User: The target is a KilA-N DNA-binding domain-containing protein from Pseudomonadaceae, possibly just one domain of it, and the binder is a nanobody.

Target: MDSAETVMSRVKPIAFAGVETLSFRQLDELNGLGKGSSFKLFKTHLPALKEDSDYFYVSGDAHPQLLAELKKSEQVYLGSVHLVLLSRAGYEKLQQLSKLVPTRKK

Starting nanobody: QLQLQESGPGLVKPSETLSLTCTVSGGSINFVDYDWGWIRQPPGKGLEWIGHIFGLRRTHYNPSLENRVTISVDTSKNQFSLKLSSVTAADTAVYYCARFLDEEDRPLTLDYRGQGTLVTVSS

Where do they meet?

Reply: The target's site combines helical residues, including F24, F39, K43 and L46, with strand residues such as Y57 and loop residues such as E51 and V81. Numbering is sequential along each chain, with no antibody scheme. Every structure and binding outcome here comes from computation rather than experiment.

User: Call the best design so far the template, and build each candidate on it. What does the mutation E103L in CDR3 do?

Reply: Predicted binding is reduced. The glutamate only grazes target F39, and the leucine candidate cannot be placed reliably, so contacts do not explain the loss.

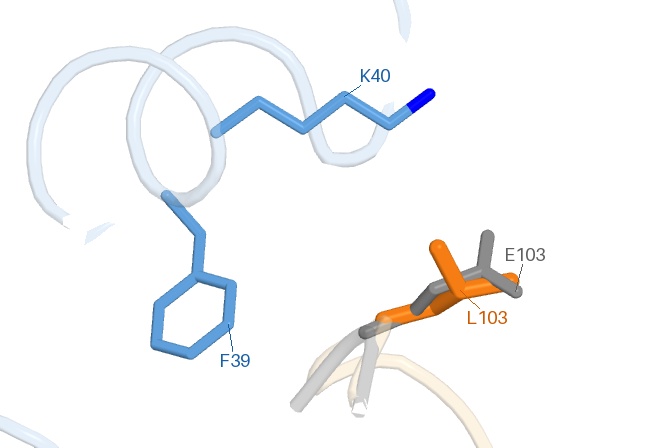
E103L, with the old side chain gray, the new one orange, and target F39 and K40 blue. Only one of the repeated predictions is pictured each time, with dashes for its possible hydrogen bonds; the text goes by what most predictions agree on, which may be fewer bonds.

User: And P107W, in the same loop?

Reply: It is predicted to bind far worse. Proline rests against target V81, whereas tryptophan yields no dependable model, perhaps because its bulk or altered backbone preferences disturb the loop.

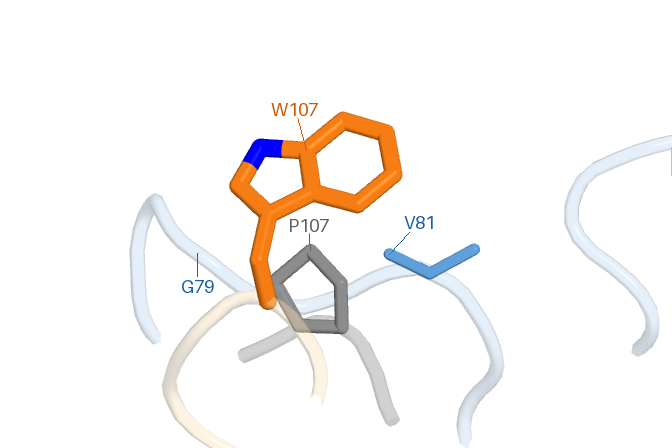
P107W beside target G79 and V81.

User: What about D102L in CDR3?

Reply: That is predicted to be strongly deleterious. Aspartate lies against target F39 and forms a salt bridge with K43. The new arrangement is uncertain, but leucine offers that lysine no polar partner, a plausible cost.

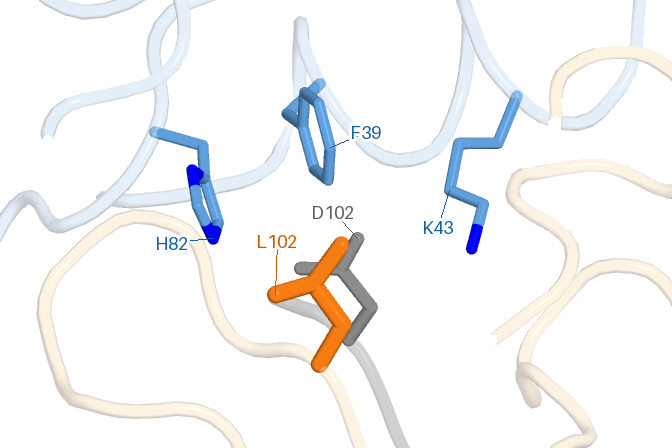
D102L with target F39, K43 and H82.

User: And D102S?

Reply: Predicted binding is improved, and this becomes the template. Serine replaces the salt bridge to target K43 with a hydrogen bond. Binder V32, R57 and E104 gain packing on target K40, P47 and F24 respectively, although some hydrogen bonds elsewhere disappear. A small polar residue may let the loops settle more favorably.

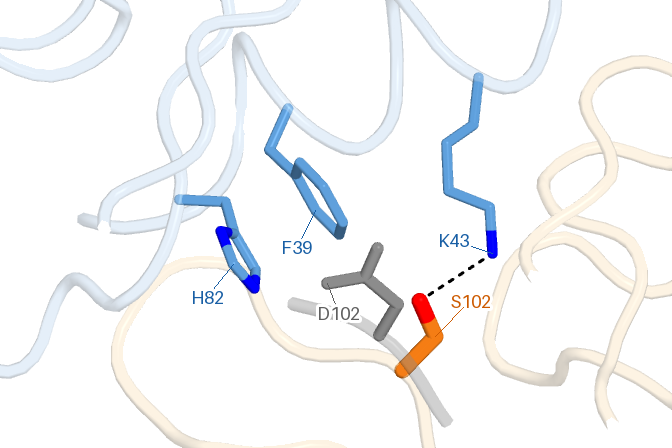
D102S with target F39, K43 and H82.

User: How does E103D fare next door?

Reply: Predicted binding falls sharply. Glutamate has only marginal contact with target F39, yet shortening it leaves no trustworthy complex. The contacts offer no explanation.

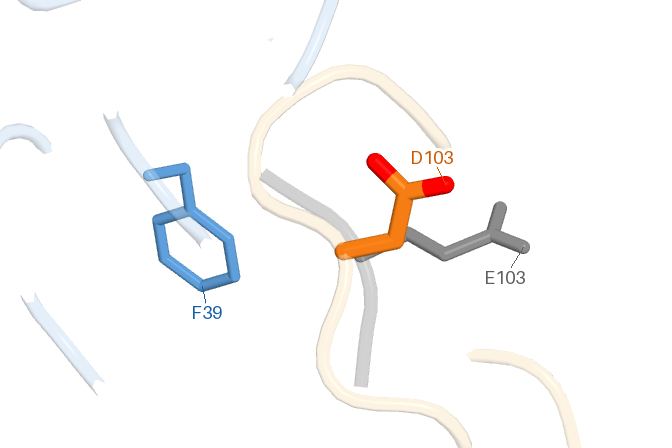
E103D near target F39.

User: What does N30D do in CDR1?

Reply: It is predicted to be about neutral, so the template keeps N30. Asparagine hydrogen-bonds to target R104 while aspartate makes no lasting contact, suggesting that this bond contributes little.

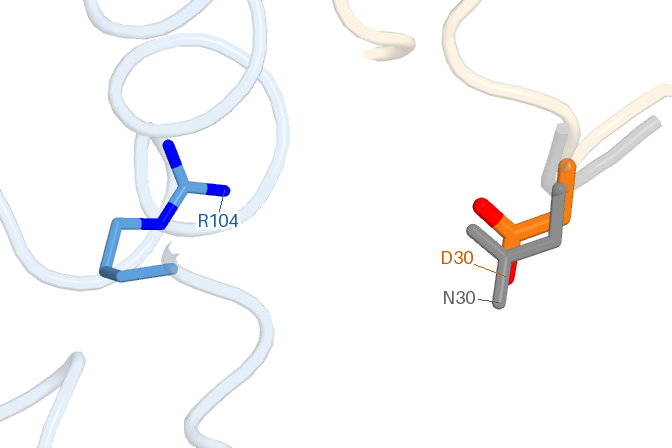
N30D near target R104.

User: Suppose F31Y and V32A in CDR1 come with E104W and R106S in CDR3.

Reply: This candidate is predicted to bind much worse, with no reliable placement. In the template, F31 touches target K105, V32 meets target K40 and K43, E104 lies against target F24, F39 and Y77, and R106 skims target G79 and V81. No single mutation can be blamed.

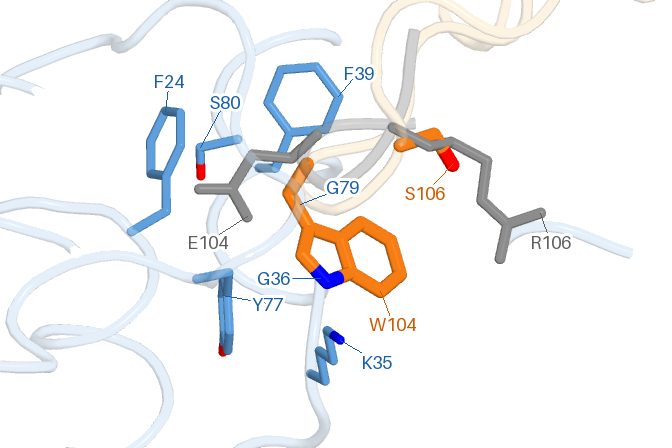
E104W and R106S, with target residues including F24, F39, Y77 and G79.

User: What about L56P in CDR2 with E103Y, E104D and L108P in CDR3?

Reply: The set is predicted to be beneficial, and all four enter the template. L56 hardly reaches target R104, whereas P56 rests on target P47. D104 keeps the packing on target F24 and F39, gains backbone hydrogen bonds with H82 and V84, and no longer sits close to the like-charged target D28. Y103 makes only glancing contact, and position 108 has no steady partner before or after. Reduced repulsion and added contacts may help, but no mutation is isolated.

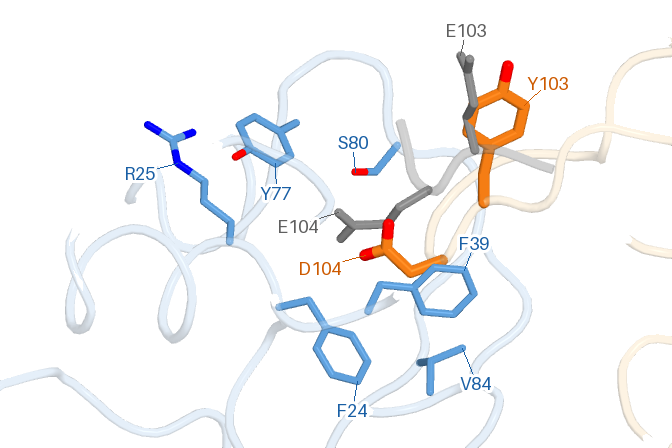
E104D and E103Y, with target residues including F24, F39 and V84.

User: And V32A in CDR1, R58E and H60F in CDR2, and D104N in CDR3?

Reply: Predicted binding is greatly reduced, and the complex is unresolved. The template's V32 contacts target K40 and T44, H60 meets target Y57, D104 meets target F24 and F39, and R58 forms a salt bridge with target E51. Reversing that arginine's charge could cause repulsion, though the other mutations may matter too.

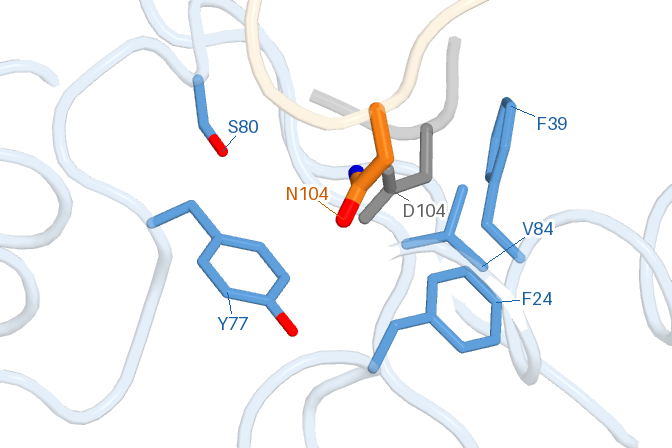
D104N with target F24, F39, Y77, S80 and V84.

User: What does D104T do alone?

Reply: It is predicted to be highly deleterious. Aspartate fits against target F24 and F39, with backbone bonds to H82 and V84. Threonine gives no credible model; its branching or missing charge may unsettle this stretch.

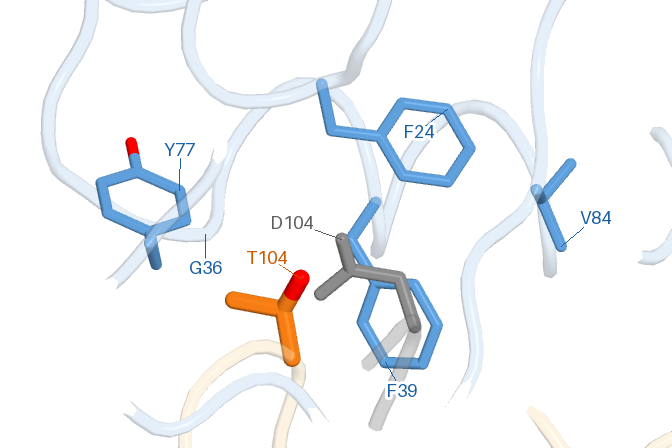
D104T among target residues including F24, F39 and V84.

User: And the neighboring D105G?

Reply: Predicted binding is essentially unchanged, and D105 stays. Glycine loses the hydrogen bond and packing with target S80 but preserves backbone pairing with V81 and H82, while binder R57 and R106 pick up contacts. The main chain may matter more here than the side chain.

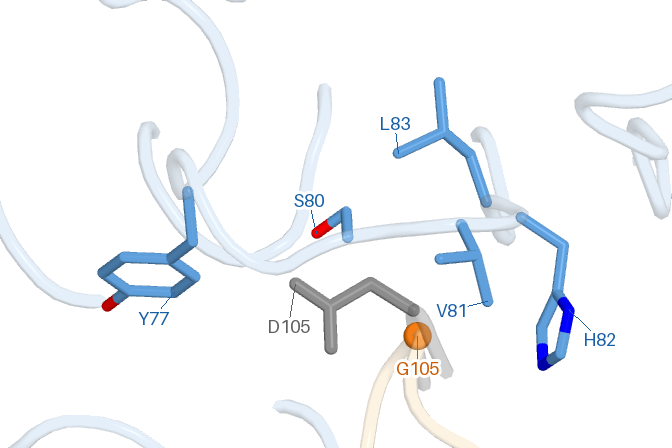
D105G alongside target residues including S80, V81 and H82.

User: How about R57I in CDR2?

Reply: This candidate is predicted to bind better and takes over as the template. Arginine only brushes target P47, whereas isoleucine nestles against target F42, L46 and Y57. Covering that hydrophobic patch seems to outweigh losses elsewhere, including the salt bridge from binder D35 to target K43.

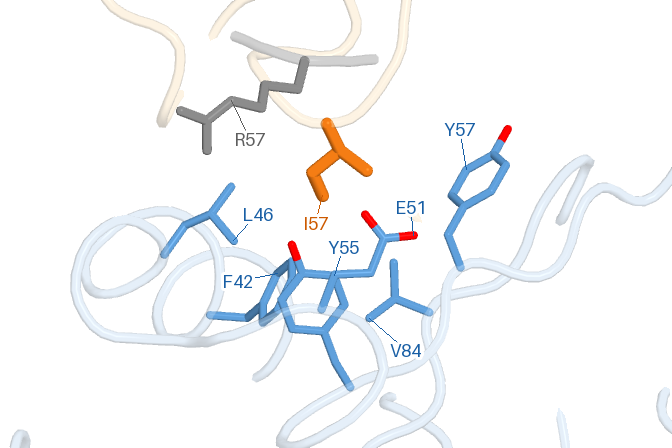
R57I near target F42, L46 and Y57, with the old binder overlaid on the new pose.

User: What happens with S102G in CDR3?

Reply: Predicted binding drops steeply, with no dependable placement. Serine only lightly touches target F39 and K43 in this template, so contacts explain little. Glycine may make the loop too flexible.

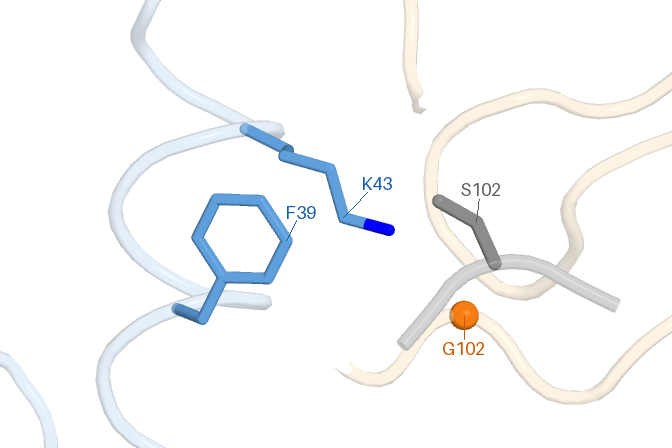
S102G beside target F39 and K43.

User: Consider V32I in CDR1, F54N and P56L in CDR2, and D104E in CDR3.

Reply: Together they are predicted to be very deleterious. I32 and E104 retain their predecessors' packing, but N54 gives up target F39 and Y57, and L56 gives up target L46. Binder P107 also leaves target V81. Lost hydrophobic contact is a likely cause, though the effects cannot be separated.

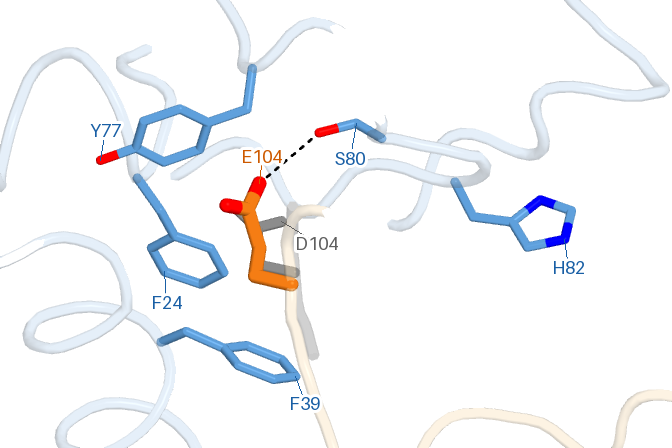
D104E with target F24, F39, Y77, S80 and H82.

User: What about R58H in CDR2?

Reply: It is predicted to bind far worse. Histidine stays against target Y57 and hydrogen-bonds to Y55, but the E51 salt bridge disappears, probably because histidine is shorter and mostly uncharged. Binder I57 also loses its hold on target F42 and L46.

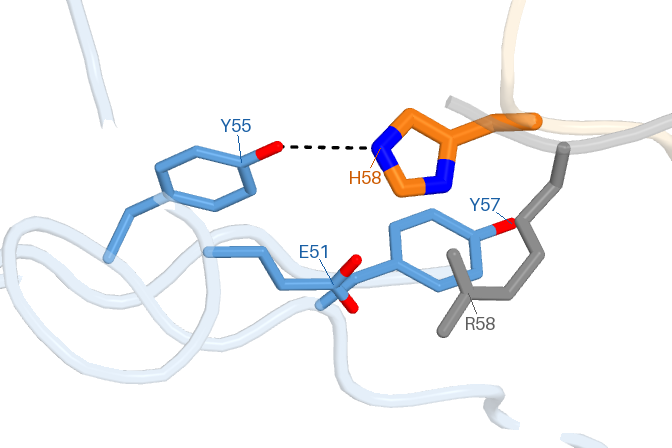
R58H with target E51, Y55 and Y57.

User: And F31Q in CDR1?

Reply: Predicted binding is heavily reduced. F31 makes a backbone hydrogen bond to target K43, while glutamine has no persistent contact. Binder V32, D35 and F54 all gain contacts with that lysine, so the size of the loss is unexplained.

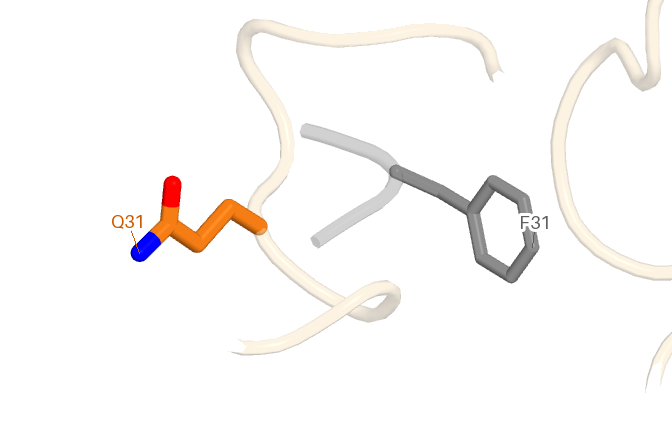
F31Q, with the old binder overlaid on the new pose and no target residue near enough to draw.

User: How does R58I in CDR2 fare?

Reply: It is predicted to be strongly deleterious. Isoleucine lies against target L46, Y55 and Y57 but cannot pair with E51 as arginine does, and binder I57 loses target F42. As with histidine, the new contacts apparently fail to compensate.

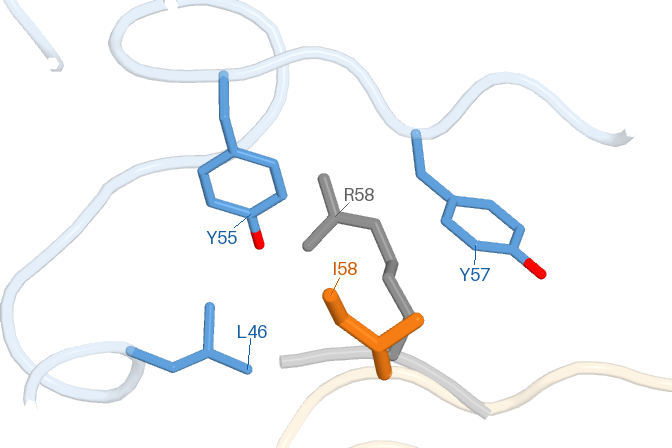
R58I near target L46, Y55 and Y57, with the old binder overlaid on the new pose.

User: What about F54W, P56W, R58V and H60Q, all in CDR2?

Reply: Predicted binding is much reduced, and no convincing complex emerges. The original residues cover target F39, L46, E51, Y57 and H82. Crowding by the tryptophans or removal of the salt bridge could each contribute.

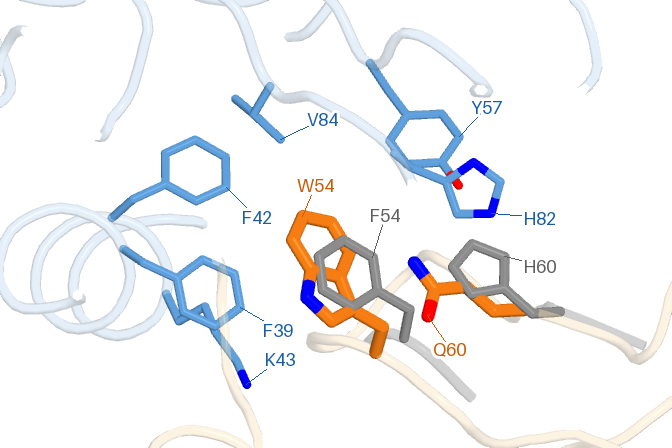
F54W and H60Q, with target residues including F39, Y57 and H82.

User: And G55L, P56V and R58N in CDR2 with S102D in CDR3?

Reply: This candidate is predicted to bind far worse, and its placement is uncertain. G55 and S102 make faint contact around target K43, P56 rests on target L46, and R58 pairs with target E51. Losing the arginine and undoing D102S fit the earlier results, but neither is isolated here.

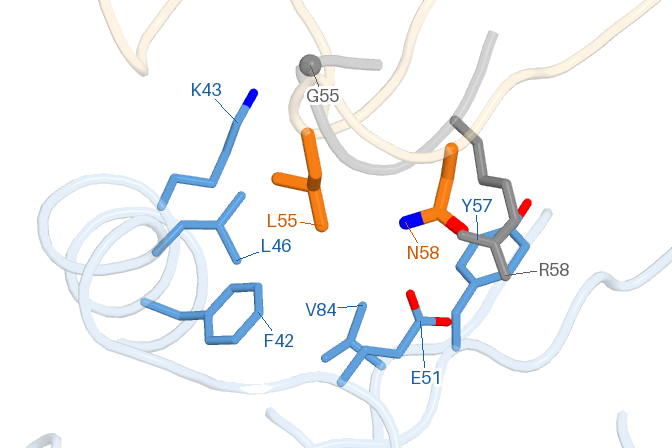
G55L and R58N, with target residues including K43, L46 and E51.

User: Which design comes out best overall?

Reply: The template carrying L56P, R57I, D102S, E103Y, E104D and L108P. It is predicted to bind far better than the start, with a confidently modelled interface.

Its sequence: QLQLQESGPGLVKPSETLSLTCTVSGGSINFVDYDWGWIRQPPGKGLEWIGHIFGPIRTHYNPSLENRVTISVDTSKNQFSLKLSSVTAADTAVYYCARFLSYDDRPPTLDYRGQGTLVTVSS

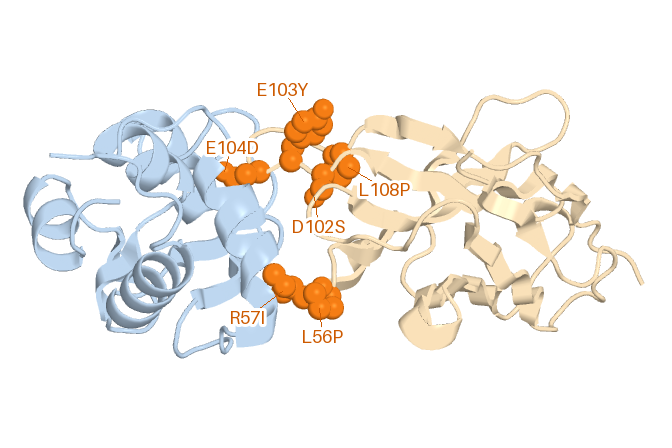
The final complex, with the target pale blue, the binder pale orange and side chains that differ from the start as orange spheres.

User: What does this target want from a binder?

Reply: In CDR2, the predictions favor hydrophobic packing beside a salt bridge: aromatic F54 against target F39 and Y57, aliphatic I57 against target F42, L46 and Y57, and long, positive R58 reaching target E51. In CDR1, they favor keeping F31, whose backbone bonds to target K43, with V32 lying along that helix.

In CDR3, they favor small, polar serine at 102, aspartate at 104 against target F24 and F39, and proline at 107 on target V81. Binder positions 30 and 105 tolerate the mutations tried. The predictions argue against replacing R58 or introducing glutamine at 31, leucine or glycine at 102, leucine or aspartate at 103, threonine at 104, or tryptophan at 107.